Scientist: The surface this nanobody covers includes a strand, neighbouring helices and loops of a bacterial N-acetyltransferase domain-containing protein.

The target is: MYDGELLNASIENEAGAVVAALNGHTWGGCCEVLNLWVHEDLRGAGVGSALMQAAEQEAVGRGCDQIVLWTHSFQAPKFYEKLGFQRLAPIPEYPIGHESIIYIKHLT

The starting binder is: QVQLVESGGGLVQAGGSLRLSCAASGFTSSMPYIWWYRQAPGKEREWVAAIDLIEGTIWYADSVKGRFTISRDNAKNTVYLQMNSLKPEDTAVYYCNVLARIRRLRFRLYWGQGTQVTVSA

Folding the sequences together gives this model.
Amino acid sequence: MYDGELLNASIENEAGAVVAALNGHTWGGCCEVLNLWVHEDLRGAGVGSALMQAAEQEAVGRGCDQIVLWTHSFQAPKFYEKLGFQRLAPIPEYPIGHESIIYIKHLT
Amino acid sequence: QVQLVESGGGLVQAGGSLRLSCAASGFTSSMPYIWWYRQAPGKEREWVAAIDLIEGTIWYADSVKGRFTISRDNAKNTVYLQMNSLKPEDTAVYYCNVLARIRRLRFRLYWGQGTQVTVSA
């Protein structure tokens, strides 16, 4: 089985505490974003966009041609669409009454 | 040494205008994002506006859309917040923050000292 390479980005405050983070990995020419977290005090101000742009630049530098992620319909799917991600496929009723959404962004 | 200096606060009557400045110095790397937040006494901090200095994208909170405008001065490392049609509920200490790159995938968020805006009825 091939090993992946971690792709982690973070923002810290002046005291060194992490206040936003992105976690993912690359393998096989693909980047997967597994987690994007932004402290409540920083939401809605473009901090998530900064982390996603850093991840995209890193993935391109690693030779990736795509980024993929999962989110839920009750989360903020419009955020990813504004960043140029395209809705690839839904998983309906996962959870019941909602759907999981796979997003992709092509990097070339 | 990184410094953020807010200025332009003061006392103004409702309906008036103020222009806040956020001047950043001591940065040796790019500053792709600048945010404005405010905090009124006894209330939680509230974001107000943000600008992506690389791509030029601007965001405003719903409470200030149409009244506040972010801009930058090309001659210096300064971002402005033009506040028009001010209301008493805009009274707060206004802070700017800057995201600075430490390493390729690590950033640090800096806060300014704040500038007081007081809007009287």
């Amino acid at each position: 089985m091939y090993d992946g390479e971690l792709l982690n980005a973070s923002i810290e405050n002046e005291a060194g505490a992490v206040v936003a983070a992105l976690n993912g990995h690359t393998w096989g020419g693909c980047c997967e974003v597994l987690n994007l977290w932004v402290h409540e005090d920083l939401r809605g101000a473009g901090v998530g966009s900064a982390l996603m742009q850093a991840a995209e630049q890193e993935a391109v530098g690693r030779g990736c041609d795509q980024i993929v992620l999962w989110t839920h319909s009750f989360q903020a799917p419009k955020f990813y669409e504004k960043l140029g991600f395209q809705r690839l496929a839904p998983i309906p009723e996962y959870p019941i009454g909602h759907e999981s959404i796979i997003y992709i962004k092509h990097l070339t | 040494q990184v410094q953020l200096v807010e200025s332009g606060g003061g006392l103004v009557q409702a309906g008036g205008s103020l222009r806040l400045s956020c001047a950043a110095s001591g940065f040796t790397s790019s500053m792709p994002y600048i945010w404005w937040y405010r905090q009124a006494p006894g209330k939680e901090r509230e974001w107000v506006a943000a600008i992506d200095l690389i791509e030029g994208t601007i965001w405003y909170a719903d409470s200030v859309k149409g009244r506040f405008t972010i801009s930058r001065d090309n001659a210096k490392n300064t971002v402005y917040l033009q506040m028009n049609s001010l209301k008493p509920e805009d009274t707060a200490v206004y802070y700017c923050n800057v995201l600075a790159r430490i390493r390729r995938l690590r950033f640090r968020l800096y806060w300014g000292q704040g500038t007081q805006v007081t809007v009287s009825a």

Colleague: Every structure and outcome here is a computed prediction, not a measurement. Numbering runs sequentially along each chain, rather than following an antibody scheme. Each candidate carries binder substitutions and is compared with the parent, the best design so far.

Scientist: Where does p.Tyr33Asp stand relative to the starting binder?

Colleague: Ahead in predicted binding, so it becomes the parent. In CDR1, either side chain only grazes target Ala50 and Gln53. Binder Trp35 loses target Ala45, but binder Tyr37 and Asp52 gain hydrogen bonds to the target's Leu42 backbone and Gln53, respectively. The smaller residue may let the interface resettle.

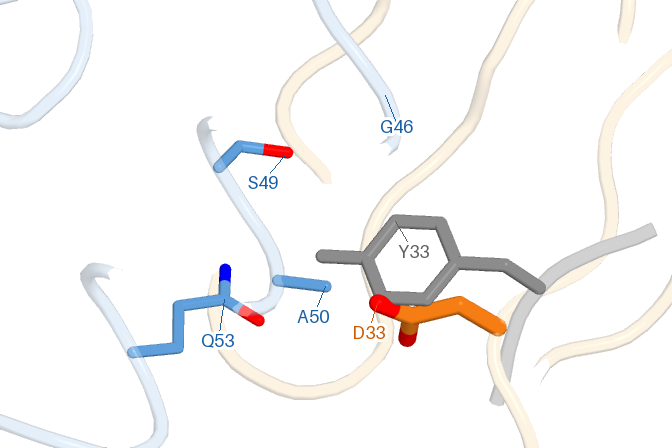
Here is p.Tyr33Asp, old side chain gray and new orange, with target Gly46, Ser49, Ala50 and Gln53 in blue. The close-ups each come from a single predicted structure, whose polar contacts are dashed; the text follows the consensus of the predictions, so the two can differ.

Scientist: Would p.Asp52Thr with p.Trp59Asp outcompete the parent?

Colleague: Plausibly not; they are predicted to be evenly matched, and the parent stays. In CDR2, position 52 loses its hydrogen bond, while 59 trades contact with target Ala45, Ser49, Lys82 and Leu83 for a Lys82 salt bridge, which may compensate.

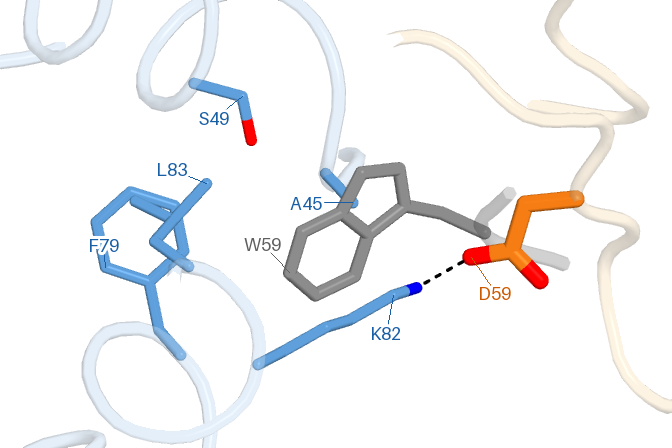
The p.Trp59Asp site appears with target Ala45, Lys82 and Leu83.

Scientist: If I introduce p.Arg106Tyr and p.Tyr110His, does binding go down?

Colleague: Yes, predicted binding drops. In CDR3, position 106 still skims target Ser10, and His110 keeps contact with target Glu14, even adding a hydrogen bond. These contacts don't explain the decline.

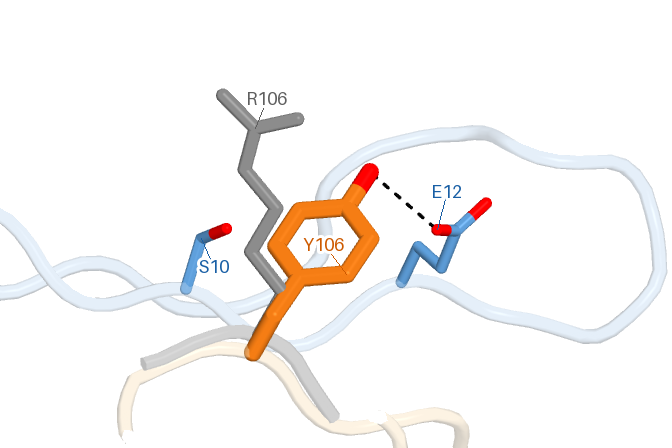
Target Ser10 and Glu12 accompany p.Arg106Tyr.

Scientist: Imagine p.Leu105Glu with p.Tyr110Leu. How would affinity compare?

Colleague: Predicted affinity is far lower, and the candidate cannot be placed reliably. The parent's Leu105 nestles among target Leu7, Asn8, Ala9, Ala54 and Glu58. A carboxylate could be partly buried there and repelled by Glu58, though losing the binder's Tyr110 ring may also matter.

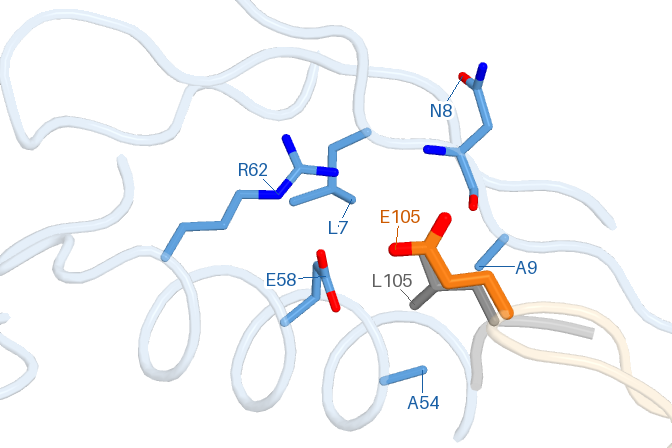
The p.Leu105Glu site is shown with target Leu7, Ala9, Ala54 and Glu58.

Scientist: Is binding impaired by p.Ile102Pro with p.Phe107Leu?

Colleague: Yes, in the prediction. In CDR3, Pro102 gives up a faint contact with target Glu12. Leu107 keeps the backbone hydrogen bonds to target Ser10 and Glu12 and still meets Ile11, but no longer reaches Ala54. Either substitution could be responsible.

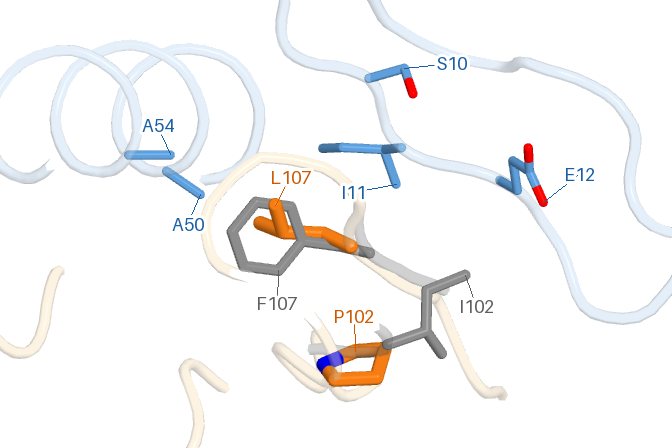
Both p.Phe107Leu and p.Ile102Pro appear with target Ile11, Glu12 and Ala54.

Scientist: Does p.Arg108Asn favour or disfavour binding?

Colleague: It disfavours predicted binding. Binder Arg108 lies against target Glu12 and Glu14, forming a salt bridge with Glu12. Short, neutral asparagine merely brushes Glu12, suggesting that this acidic patch rewards reach and positive charge.

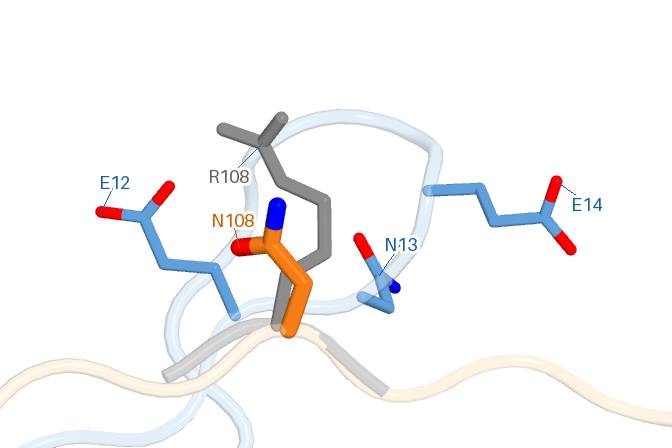
Target Glu12, Asn13 and Glu14 accompany p.Arg108Asn.

Scientist: Where does p.Leu109Phe stand against the parent?

Colleague: Behind, as modelled. This CDR3 residue keeps its backbone bond to target Glu12 and its contact with Leu42, while adding Ile11, Val19 and Val47. More contact need not mean a better fit; perhaps the ring is too bulky.

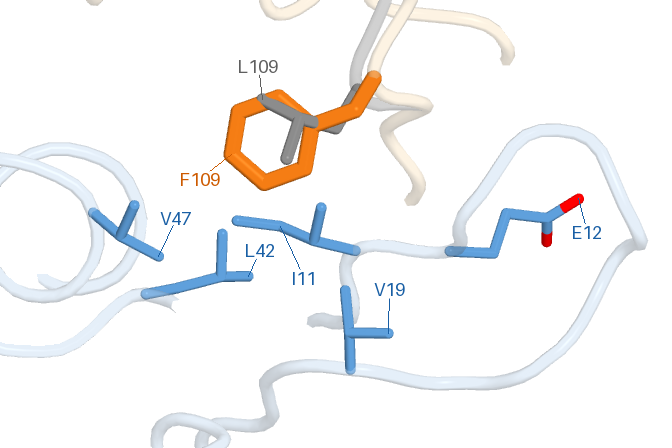
The p.Leu109Phe site appears with target Ile11, Val19, Leu42 and Val47.

Scientist: Would p.Ala50Pro with p.Leu99Glu outcompete the parent?

Colleague: No, it is predicted to lose heavily. Glu99 in CDR3 puts a charge against the target's hydrophobic Ile11, and proline may distort CDR2. The hydrogen bonds from binder Tyr37 and Asp52 also disappear. The two effects can't be separated.

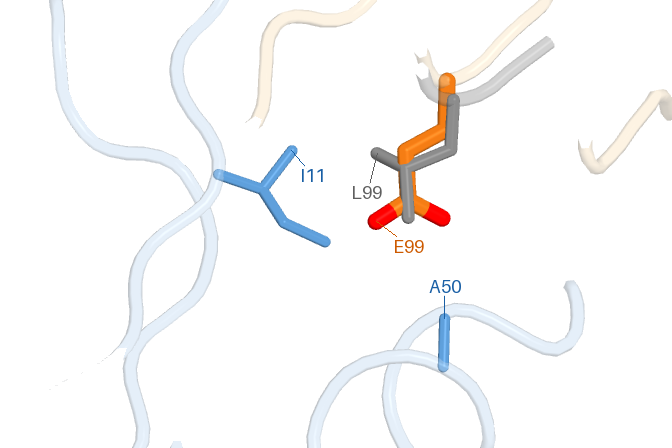
Target Ile11 and Ala50 accompany p.Leu99Glu.

Scientist: If I introduce p.Ile54Ala and p.Arg106Ser, does binding fall?

Colleague: No, predicted binding holds steady, and the parent stays. Ile54 in CDR2 only brushes target Gln53 and Gln57, so alanine has little to lose. Position 106 skims target Ser10 either way.

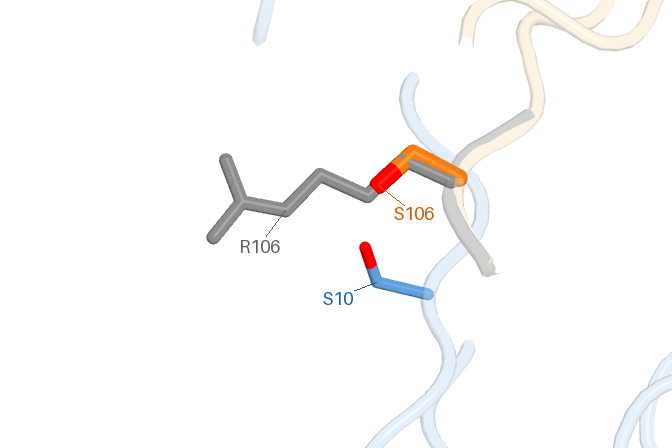
The p.Arg106Ser site is shown with target Ser10.

Scientist: Suppose the only difference is p.Leu109Tyr. How does affinity compare?

Colleague: Computed affinity is lower. Tyrosine retains the target Glu12 backbone bond and Leu42 contact and adds Ile11. Like phenylalanine, it may fit this hydrophobic spot less comfortably than leucine.

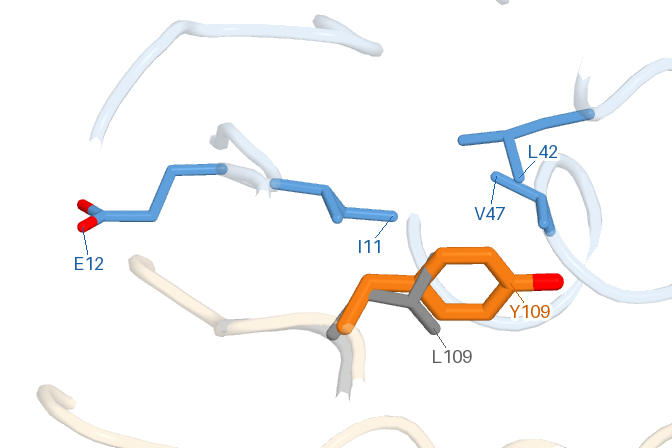
Target Ile11, Glu12, Leu42 and Val47 accompany p.Leu109Tyr.

Scientist: Is binding impaired by p.Leu105Val with p.Phe107Tyr?

Colleague: Yes, severely, according to the prediction. Backbone pairing survives, but the shorter Val105 loses target Leu7 and Ala54, and binder Tyr107 lacks the parent's contact with target Ile11.

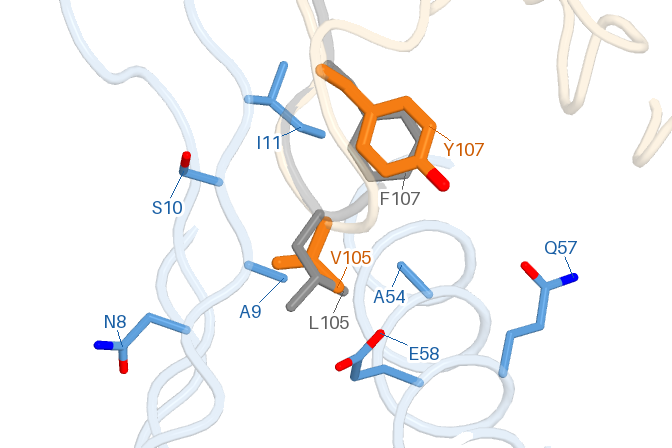
Both p.Leu105Val and p.Phe107Tyr appear with target Ala9, Ile11, Ala54 and Glu58.

Scientist: Does p.Phe107Tyr alone favour or disfavour binding?

Colleague: Neither, as computed, so the parent stays. Tyrosine preserves the backbone pairing and the contacts with target Ile11 and Ala54. That implicates binder Val105, alone or in combination, in the previous loss.

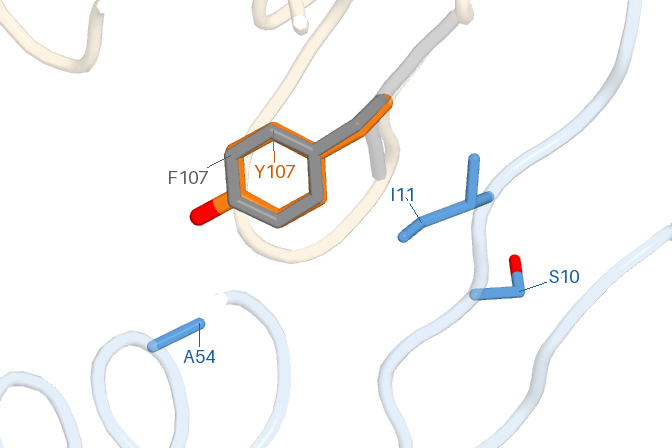
Target Ser10, Ile11 and Ala54 accompany p.Phe107Tyr.

Scientist: Where does the p.Ile58Thr candidate stand?

Colleague: Level in predicted binding, and it isn't kept. This CDR2 residue hydrogen-bonds to target Lys82 through its backbone, which threonine does too.

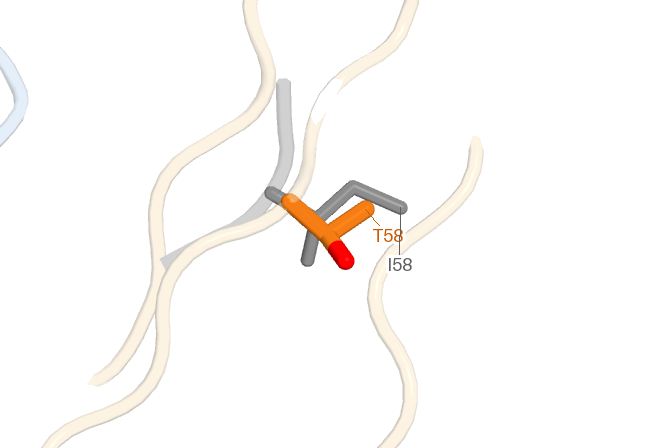
The p.Ile58Thr site has no target residue near enough to draw.

Scientist: Would p.Ile54Tyr with p.Phe107Tyr outcompete the parent?

Colleague: Yes, it is predicted to, and it becomes the parent. Binder Tyr54 rests against target Gln53 and Glu56, where isoleucine hardly reaches the helix. Position 107 keeps its contacts, and its substitution is neutral alone, so Tyr54 probably supplies the gain.

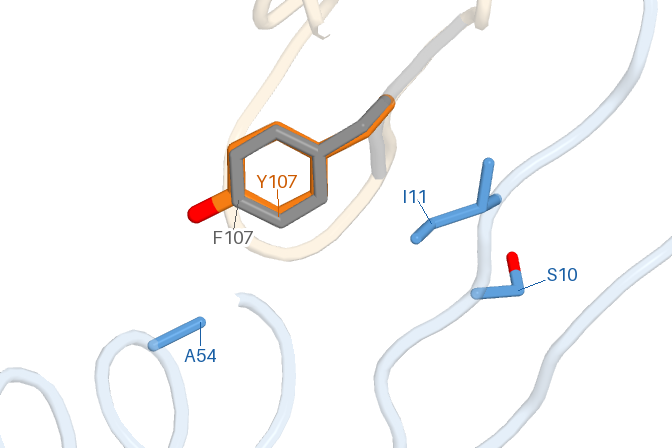
The p.Phe107Tyr site is shown with target Ser10, Ile11 and Ala54.

Scientist: If I now introduce p.Asp33Tyr, does binding go down?

Colleague: Yes, predicted binding drops. The restored tyrosine leans on target Gln53 and Ala54, and binder Trp35 regains its hydrogen bond. However, binder Tyr37 loses its bond to target Leu42, and binder Trp47 loses target Gly44. Again, position 33 seems to influence how the framework sits.

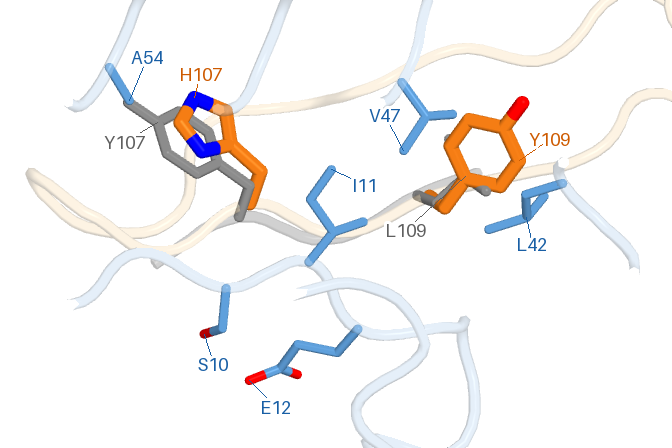
Both p.Leu109Tyr and p.Tyr107His appear with target Ile11, Glu12, Leu42 and Ala54.

Scientist: Take p.Tyr107His with p.Leu109Tyr, the candidate that comes just before that reversal, from the same parent. How would its affinity compare?

Colleague: It is expected to be far lower. Both residues keep their backbone bonds, but the smaller, polar His107 loses target Ile11 and Ala54. Binder Tyr109, already unfavourable alone, may compound that loss.

Scientist: So after p.Asp33Tyr, which residue stays at binder position 33?

Colleague: Aspartate, since neither candidate replaces the parent.

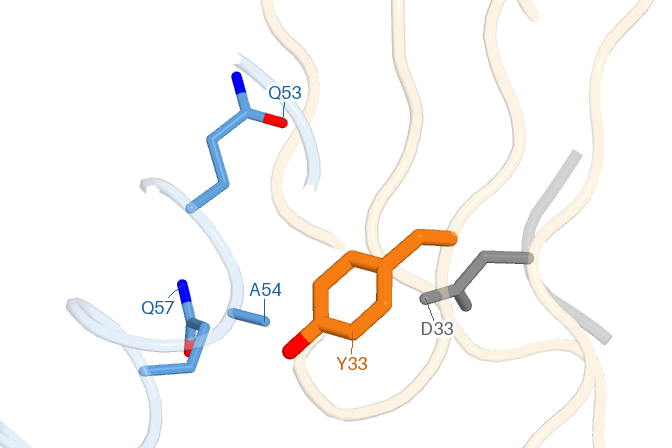
With the old binder laid onto the new pose, p.Asp33Tyr appears beside target Gln53, Ala54 and Gln57.

Scientist: Is binding impaired by p.Leu109Phe on this parent?

Colleague: Yes, the predicted impairment is large. The ring again adds target Ile11, Val19 and Val47, while binder Trp59 again loses target Leu83. Bulk here may shift the binder, though the contacts don't explain the steeper fall.

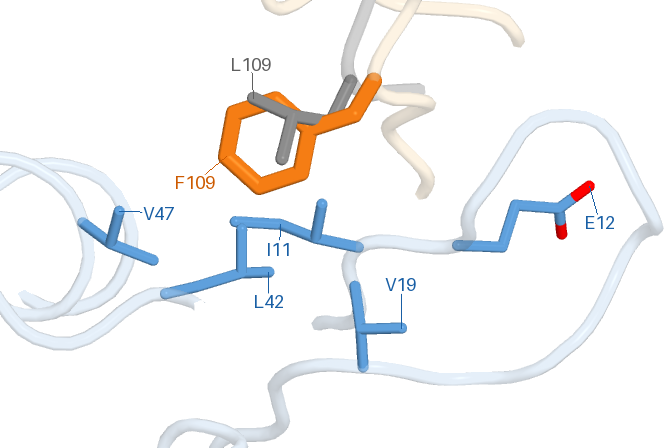
Target Ile11, Val19, Leu42 and Val47 accompany p.Leu109Phe.

Scientist: Does p.Asp52Ser with p.Ala100Lys favour or disfavour binding?

Colleague: It favours predicted binding, and both substitutions are kept. Binder Ser52 loses the hydrogen bond to target Gln53, only grazing it and Ser49, while Lys100 in CDR3 makes no stable contact. The contacts don't explain the gain, although a more positive binder might suit this acidic target.

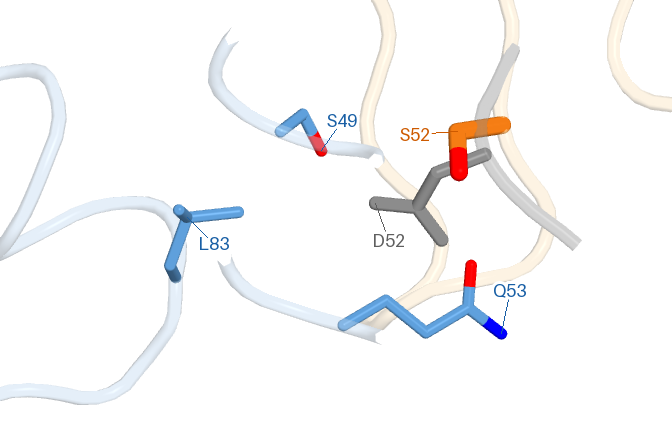
The p.Asp52Ser site appears with target Ser49, Gln53 and Leu83.

Scientist: Where does p.Tyr54Leu with p.Leu105Trp stand?

Colleague: Far behind in the prediction. In this parent, Tyr54 touches target Met52, Gln53, Glu56 and Leu83 and hydrogen-bonds to Glu56; leucine meets only Gln57. Binder Trp105 keeps its backbone bond but loses target Ala54. Both may contribute.

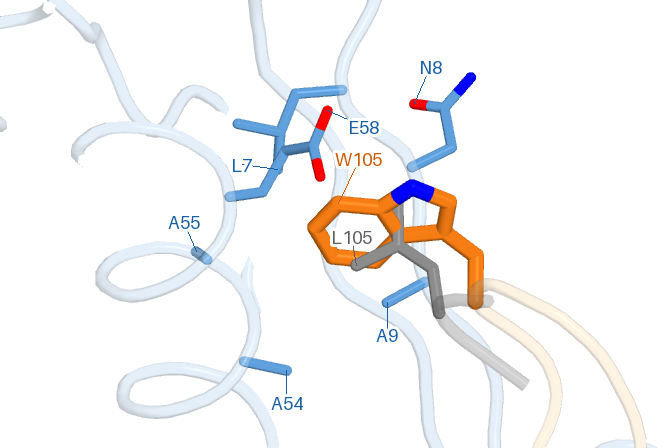
Target Asn8, Ala9, Ala54 and Glu58 accompany p.Leu105Trp.

Scientist: Which design is best overall?

Colleague: The one carrying p.Tyr33Asp, p.Asp52Ser, p.Ile54Tyr, p.Ala100Lys and p.Phe107Tyr. It is predicted to bind far better than the start, with a confidently modelled interface.

Its sequence is: QVQLVESGGGLVQAGGSLRLSCAASGFTSSMPDIWWYRQAPGKEREWVAAISLYEGTIWYADSVKGRFTISRDNAKNTVYLQMNSLKPEDTAVYYCNVLKRIRRLRYRLYWGQGTQVTVSA

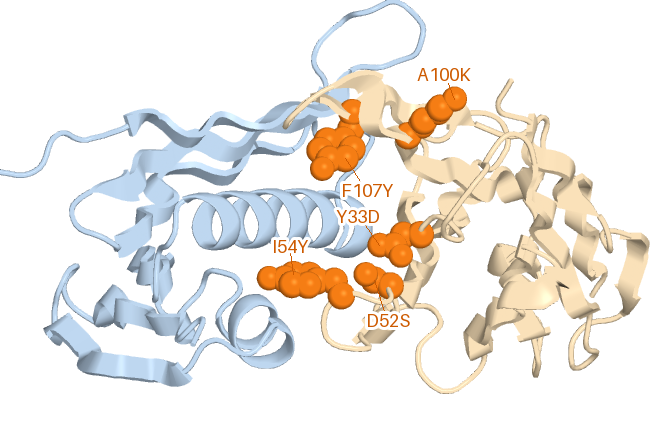
The final complex shows the target in pale blue and the binder in pale orange, with side chains that differ from the start as orange spheres.

Scientist: What does this target want from a binder?

Colleague: The predictions favour a CDR3 whose backbone pairs with target Ser10 and Glu12 through binder positions 105, 107 and 109. They prefer leucine at 105 and 109, phenylalanine or tyrosine at 107, and arginine at 108, facing target Glu12 and Glu14.

Against the helices, they favour tyrosine at binder 54 and aspartate over tyrosine at 33, while framework Tyr37 and Trp47 hold the target's stretch from Leu42 to Ala45. Binder Ser52 and Lys100 are supported only as a pair, and Thr58 is tolerated.

They argue against aromatic rings at binder 109 and asparagine at 108. Less certainly, because the evidence comes from paired substitutions, they also discourage acids at 99 or 105, resizing Leu105, leucine or histidine at 107, and proline at 50 or 102.